The starting design is a 73-residue minibinder of three helices, modelled against Glutaredoxin-1 from Enterobacterales.

Target sequence: MYVVIFGNRSCPYCILAKEFAKKIKDNCNDFDYRYVDIYSENITKEDLSKIAGKHIETVPQIFIDKKHIGGYIDFKSYIEMLNK

Starting design: SEEERQVDIAFEMIKELSDLLDKIKAGNGSEKVKERARKVYAEIKKRIEKLANSRNKIIVRIALEIVIRAFNQ

Co-folded model of the target and the binder:
Amino acid sequence: MYVVIFGNRSCPYCILAKEFAKKIKDNCNDFDYRYVDIYSENITKEDLSKIAGKHIETVPQIFIDKKHIGGYIDFKSYIEMLNK
Amino acid sequence: SEEERQVDIAFEMIKELSDLLDKIKAGNGSEKVKERARKVYAEIKKRIEKLANSRNKIIVRIALEIVIRAFNQ
Repeated sequence: MYVVIFGNRSCPYCILAKEFAKKIKDNCNDFDYRYVDIYSENITKEDLSKIAGKHIETVPQIFIDKKHIGGYIDFKSYIEMLNK
Repeated sequence: SEEERQVDIAFEMIKELSDLLDKIKAGNGSEKVKERARKVYAEIKKRIEKLANSRNKIIVRIALEIVIRAFNQ
């Protein structure tokens, strides 16, 4: 499983998403992730919209195995559903 | 704009690559499918280097990385 998280350093939900991904990686061999700081990369919400294929207004935005999942709550829900 | 069109072409090629890699991972990848995937990947990388806007290079590279890393997992 490969996860990409788009976020910024000051966003609380972005920090939570990064910490959640790190915990999963620390406990799962088949999990890896990339955290992308959109400010330092000069990535705009319009750029994210192109990647997601739909309108994006907020961060964090999480992709799991090519699928746009949504934000932090959606990320948690997706992982919890897999563990059932 | 012309660069925006080139970005759109690159995303379409990344979608094609994604479909080819899905076939390979599912065990439906002939040598012809594998060769096409290699050619499409190489062409995407070539097109990325031709983009003038560094932001456009970054977003296309990330979109490509998502597809490649999903395949290797």

The binder's third helix lies across the target's strands and an adjoining helix. At its centre, I59, I62 and I66 cover a largely nonpolar patch that includes target V4, F6, V36, I51 and F63. On either side, binder R55, E65 and R69 form salt bridges with target D47, R34 and D32, respectively. The first helix adds contacts with target K50 and K66.

All structures here are predictions, and every effect on binding is computed from them, not measured. Each trial makes one or more swaps in the template, the best design up to that point.

The first trial swaps E to I at position 65, and computed binding falls steeply. In the template, this third-helix glutamate lies against target Y2 and R34, hydrogen-bonding to the tyrosine and pairing with the arginine's charge. Isoleucine can do neither, which probably explains why the variant has no reliable docked arrangement.

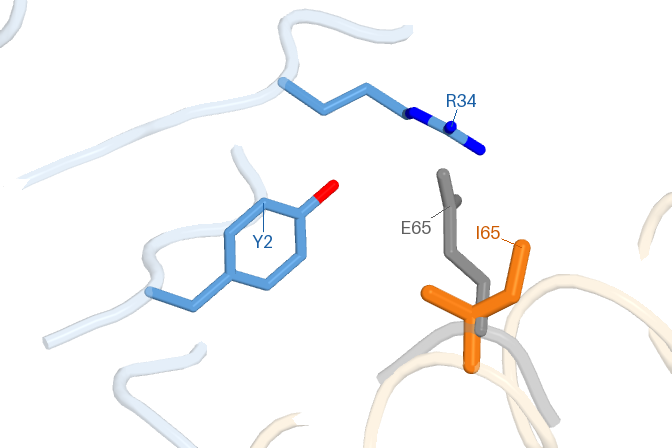
E to I at position 65 beside target Y2 and R34, with the old side chain gray, the new one orange and target residues blue. Each close-up shows one of several predicted models, with close polar atoms joined by dashes; the discussion ignores those that don't recur across predictions.

Trial 2 combines I to F at position 58, I to L at position 62 and I to F at position 66. The set is predicted to be severely damaging. Binder I58 only grazes target E41 and I43, but I62 sits on F6 and V36, and I66 on V4, F63 and K66. Two added rings and a reshaped side chain may crowd this face of the third helix, though the complex is too uncertain to show a clash.

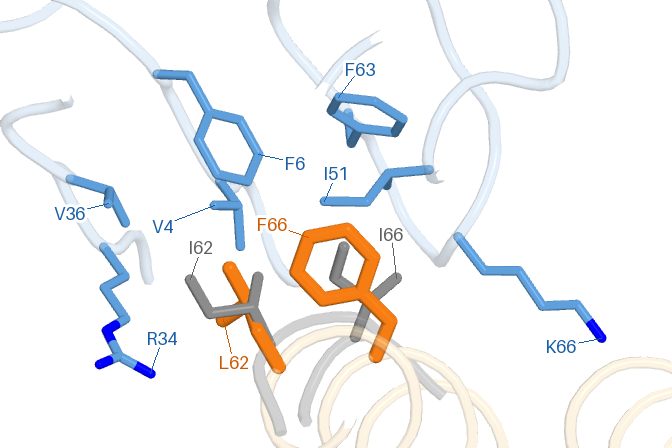
I to F at position 66 and I to L at position 62, with target V4, F6, V36 and F63.

Trial 3 brings S to T at position 18, A to I at position 70 and Q to M at position 73, and computed binding goes down. In the template, S18 hydrogen-bonds to target K66, A70 fits against D65 and K66, and the terminal Q73 rests on M1 and Y2. Extra nonpolar bulk may suit this polar edge poorly, but without a dependable pose the cause stays open.

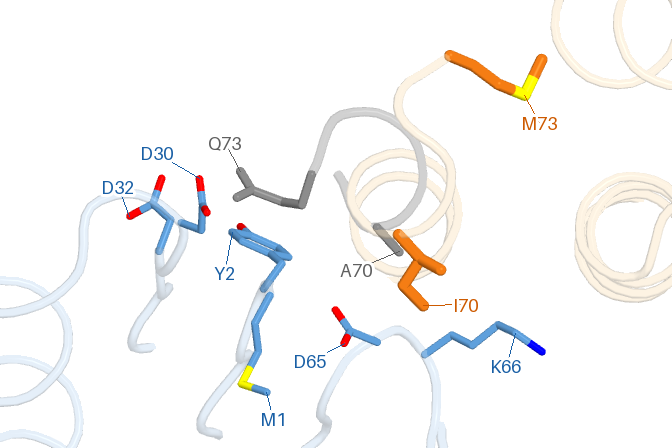
A to I at position 70 and Q to M at position 73, near target M1, Y2, D65 and K66.

In trial 4, the swaps are R to E at position 55, I to L at position 58 and I to M at position 66. Together they are predicted to be highly damaging, and the binder's placement becomes uncertain. The two isoleucine swaps keep their nonpolar character. Binder R55, however, lies along target N42 and bridges to D47, so a glutamate there would plausibly turn attraction into repulsion.

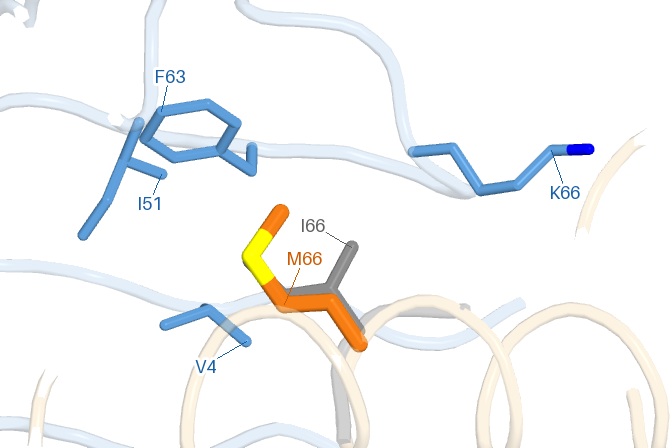
I to M at position 66, laid onto the earlier design's pose, with target V4, I51, F63 and K66.

Trial 5 makes I to V at position 59, E to R at position 65 and Q to E at position 73. Computed binding drops sharply, with no trustworthy complex. Valine shortens the side chain that meets target D47 and I51, and glutamate adds charge near M1 and Y2. The likeliest problem is arginine at 65, which would face the like charge of target R34, although it is not tested alone.

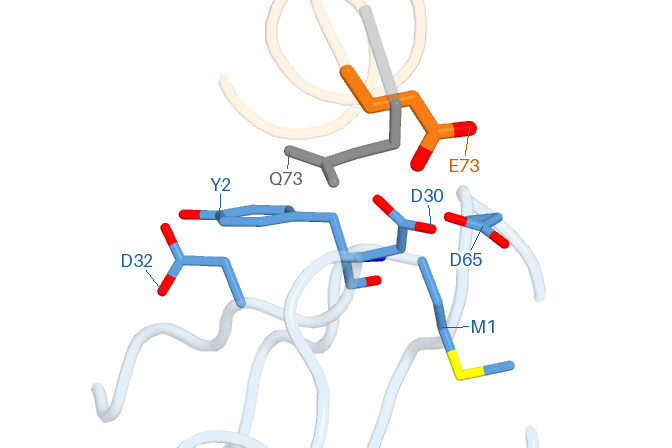
Q to E at position 73, near target M1, Y2, D32 and D65.

Trial 6 joins E to D at position 4, F to Y at position 11 and E to K at position 65, a set also predicted to be very damaging. In the first helix, E4 only brushes target K50, while F11 leans on it. No convincing pose emerges, but lysine at 65 would again give up the salt bridge to target R34, making it the leading suspect.

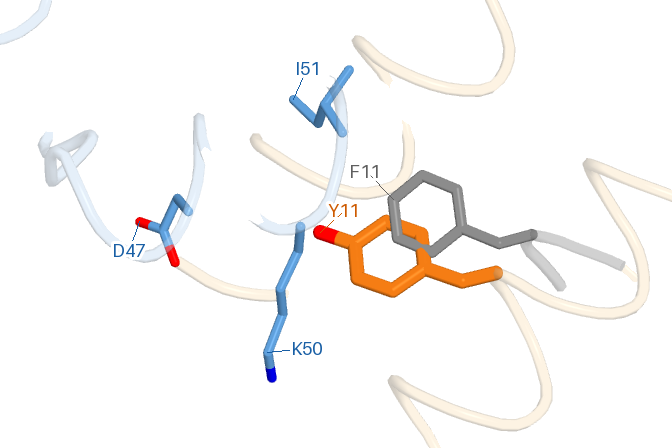
F to Y at position 11, with target D47, K50 and I51.

Trial 7 swaps I to L at position 58, which is predicted to be advantageous. The isoleucine only skims target E41 and I43, whereas the leucine settles against E41. Branching farther from the backbone may help it reach that residue, and leucine also suits a helix well. L58 enters the template, and is unlikely to explain the loss in trial 4.

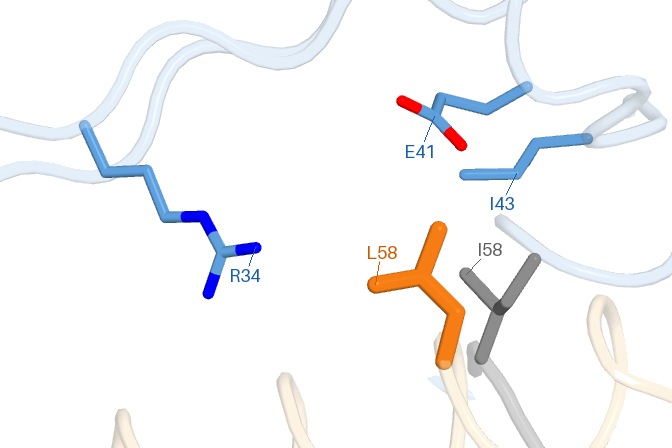
I to L at position 58, with target R34, E41 and I43.

In trial 8, A to T at position 63 is predicted to be tolerated, with no real gain. The third-helix alanine has no persistent partner, and threonine just reaches target I51. Neighbouring binder I62 also picks up contact with target R34. These additions seem too marginal to matter, and the template keeps alanine.

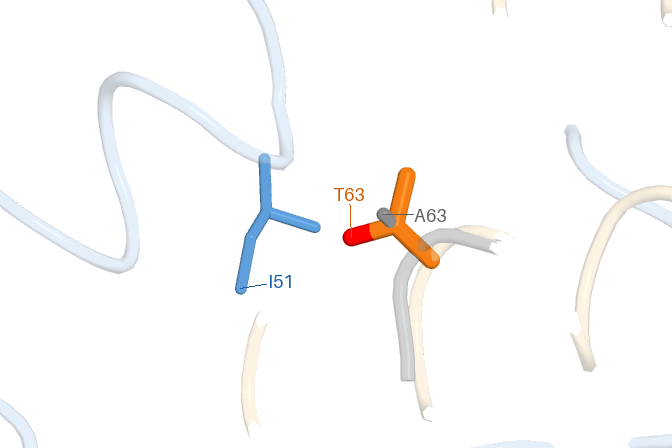
A to T at position 63, beside target I51.

Trial 9 combines V to I at position 7, K to A at position 50 and S to P at position 54. Computed binding is essentially unchanged. Binder position 7 loses its faint contact with target K50, while binder positions 50 and 54, in the second and third helices, stay clear of the target before and after. None of the swaps is kept.

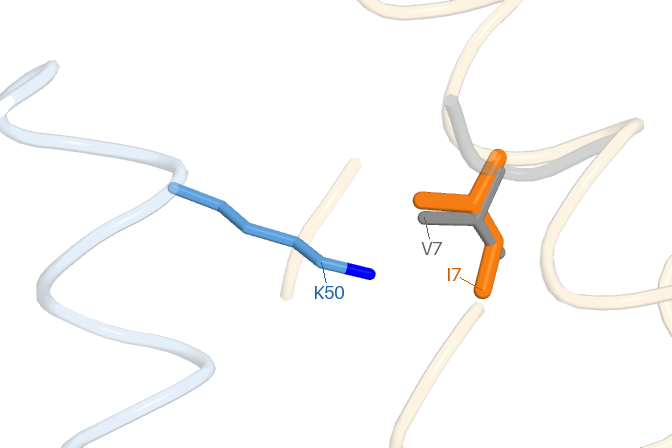
V to I at position 7, near target K50.

Trial 10 makes F to M at position 11, I to V at position 62 and I to M at position 66, and computed binding goes up. Binder F11, which by now touches target K50 and I51, gives way to a methionine resting on I51 alone. The smaller V62 keeps target F6 and trades V36 for V4, while M66 retains V4, F63 and K66.

Flexible methionines and a shorter valine may let the helices fit the nonpolar patch more comfortably, though the credit cannot be divided. All three join the template. With M66 accepted too, suspicion for trial 4 falls further on the charge reversal at 55.

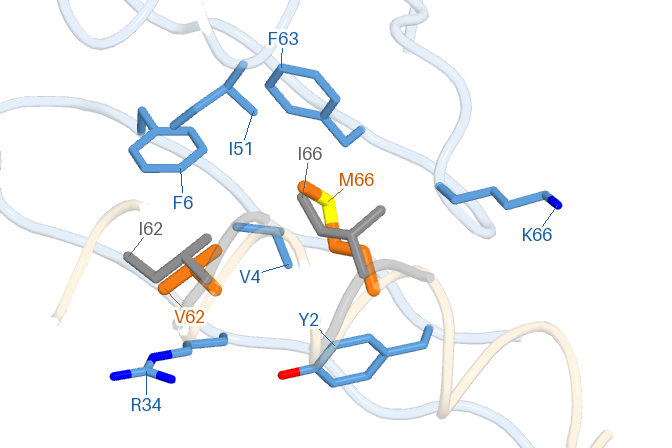
I to M at position 66 and I to V at position 62, with target V4, F6, F63 and K66.

Trial 11 tests S to Q at position 18, E to D at position 65 and Q to Y at position 73. The predicted effect is strongly damaging, and no reliable pose remains. In this template, Q73 hydrogen-bonds to target D65 and the backbone of M1, and S18 to K66, bonds that larger replacements could disturb. Aspartate keeps the charge at 65 but may be too short to engage both target Y2 and R34.

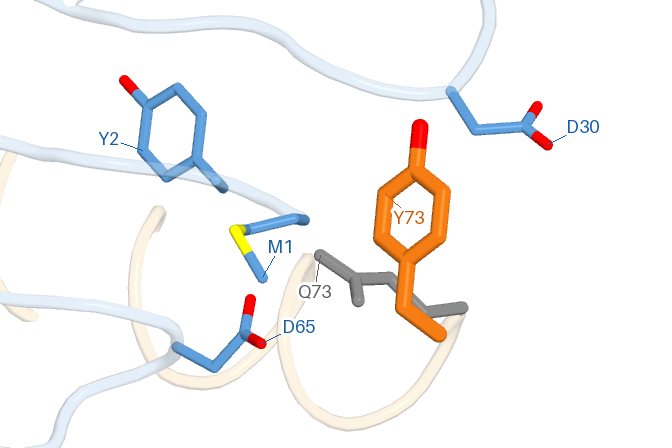
Q to Y at position 73, with target M1, Y2, D30 and D65.

Trial 12 swaps Q to N at position 73 and is predicted to be tolerated. The shorter amide gives up packing against target M1 but preserves the hydrogen bonds to its backbone and to D65, suggesting that the packing matters little. The template is unchanged.

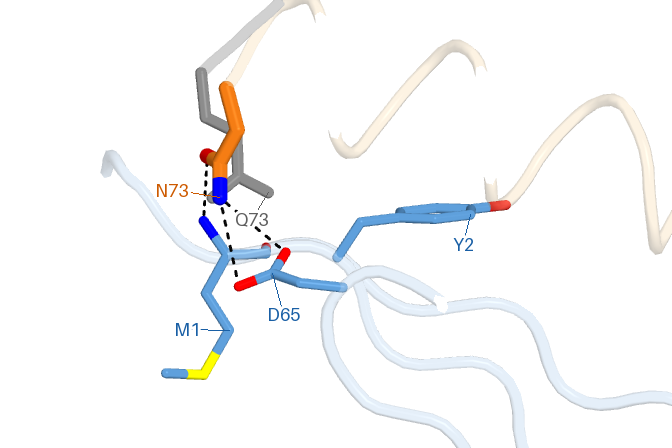
Q to N at position 73, with target M1, Y2 and D65.

With N to T at position 53, trial 13 sees computed binding go up. This position lies in the loop before the third helix, and neither side chain holds a contact with the target, so the contacts do not explain the gain. T53 is carried forward.

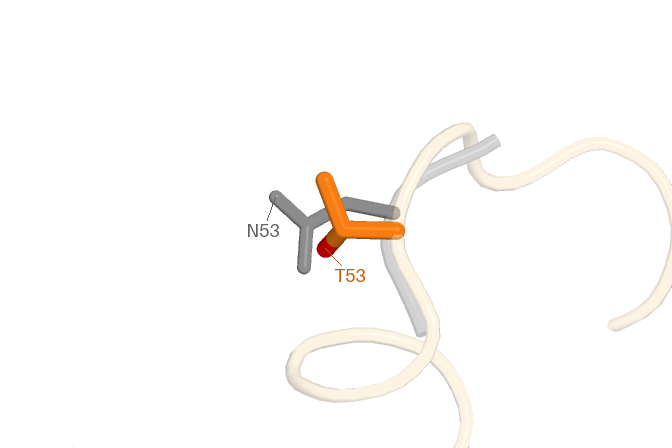
N to T at position 53, with no target residue close enough to draw.

Trial 14 introduces S to R at position 18, D to K at position 22 and R to H at position 69. Computed binding goes down a long way, and the pose is uncertain. Binder S18 and D22 both hold target K66, which two positive replacements would be expected to repel. Histidine, shorter and mostly neutral, is also a poor substitute for R69, which lies on target Y2 and bridges to D32.

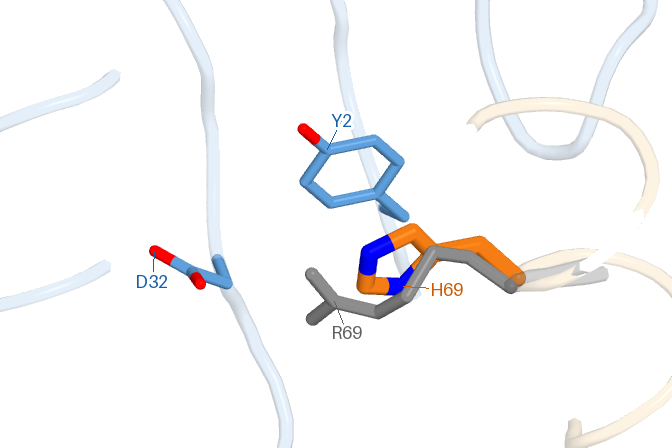
R to H at position 69, laid onto the earlier design's pose, with target Y2 and D32.

Trial 15 combines D to E at position 22, E to D at position 65 and V to L at position 67. These swaps are predicted to be severely damaging. Every charge is conserved, but the partner of target K66 lengthens, the partner of R34 shortens, and a residue that only grazes K66 grows. With no credible pose, the cause is unresolved, though aspartate at 65 is shared with trial 11.

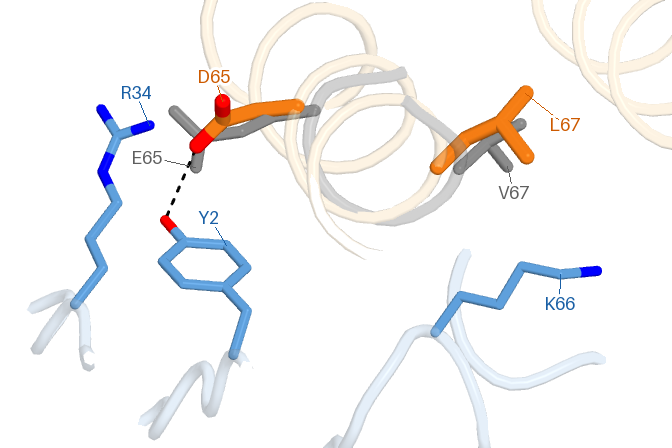
E to D at position 65 and V to L at position 67, with target Y2, R34 and K66.

In trial 16, K to R at position 46, I to V at position 59 and Q to N at position 73 are together predicted to be advantageous. Binder position 46, in the second helix, remains away from the target. V59 still meets target D47 and I51, and N73 keeps the hydrogen bond to D65 while losing the one to M1. No new contact at these positions accounts for the gain. All three enter the template, which also makes V59 an unlikely culprit in trial 5.

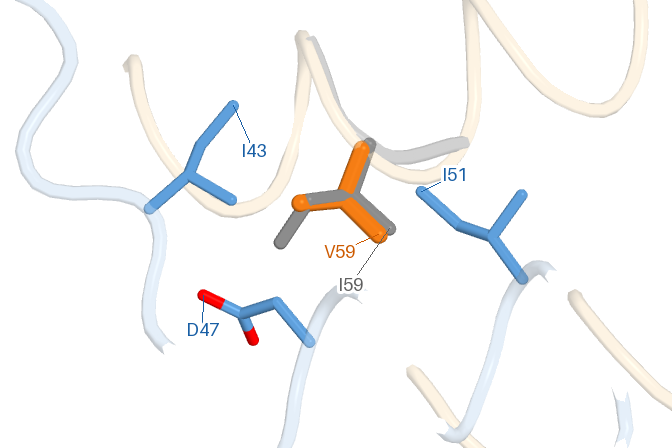
I to V at position 59, with target I43, D47 and I51.

Trial 17 swaps E to D at position 31, and computed binding holds level. Neither acid engages the target from this second-helix site, and the template keeps glutamate.

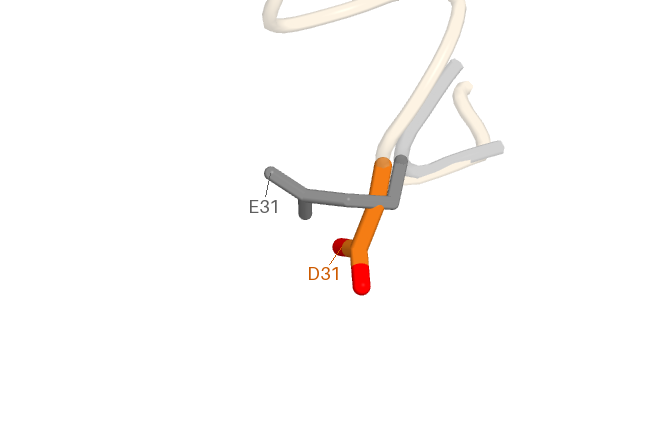
E to D at position 31, with no target residue close enough to draw.

Trial 18 makes V to I at position 7 by itself, and the swap is predicted to be damaging. Both side chains only brush target K50, so the contacts offer no explanation. The same swap was part of a neutral set in trial 9, so its effect may depend on the surrounding sequence. Valine stays.

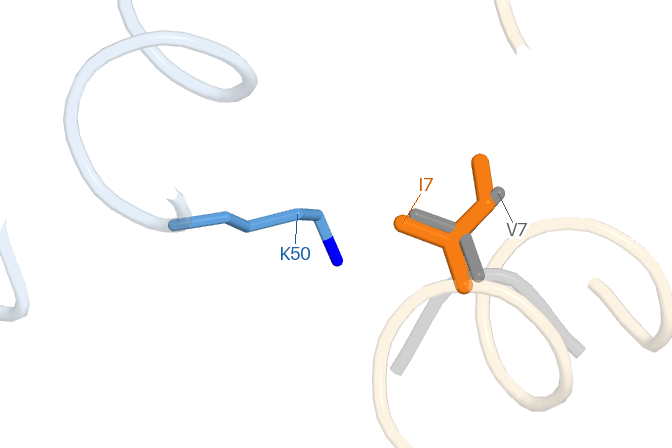
V to I at position 7, beside target K50.

In trial 19, S to T at position 30 is predicted to be tolerated, without benefit. This binder loop position has no lasting target contact with either side chain, and the swap is not kept.

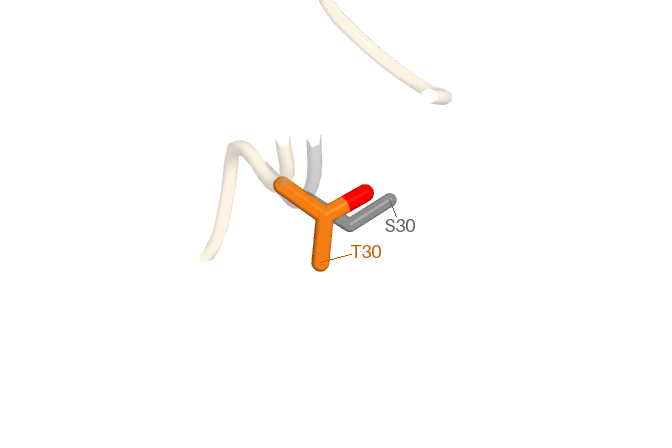
S to T at position 30, with no target residue close enough to draw.

The best design is the template from trial 16, which differs from the start at M11, R46, T53, L58, V59, V62, M66 and N73. Its computed binding is far better than the starting design's, and its interface is modelled with confidence.

Final design: SEEERQVDIAMEMIKELSDLLDKIKAGNGSEKVKERARKVYAEIKRRIEKLATSRNKLVVRVALEMVIRAFNN

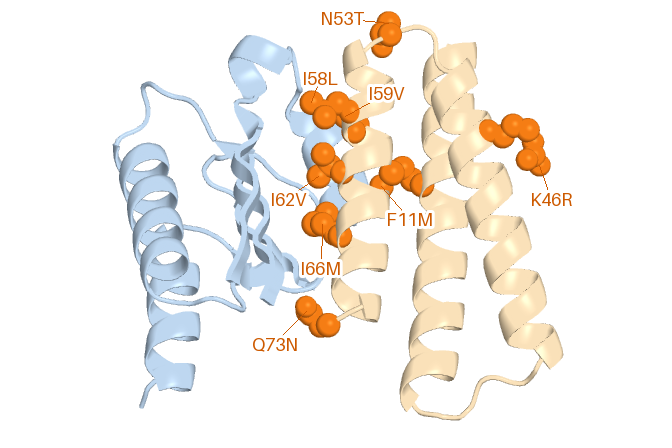
The final complex, with the target pale blue, the binder pale orange and side chains that differ from the start as orange spheres.

Against this target, the predictions favor a centre of moderately sized nonpolar side chains. Binder V62 and M66 cover target V4, F6 and F63, V59 and M11 meet I51, and L58 reaches E41 and I43. Around them, the models favor complementary charges: binder E65 for target R34 and Y2, R55 for D47, R69 for D32, and D8 for K50. Target K66 is flanked by binder S18, D22 and the small A70, and an amide at binder position 73 bonds to target D65.

The clearest thing to avoid is replacing binder E65, since every variant without it has much lower computed binding, even those with aspartate. The predictions also disfavor reversed charges at binder positions 22 and 55, aromatic rings at 58 and 66, and added bulk at 18 and 70, although that evidence comes only from combined swaps.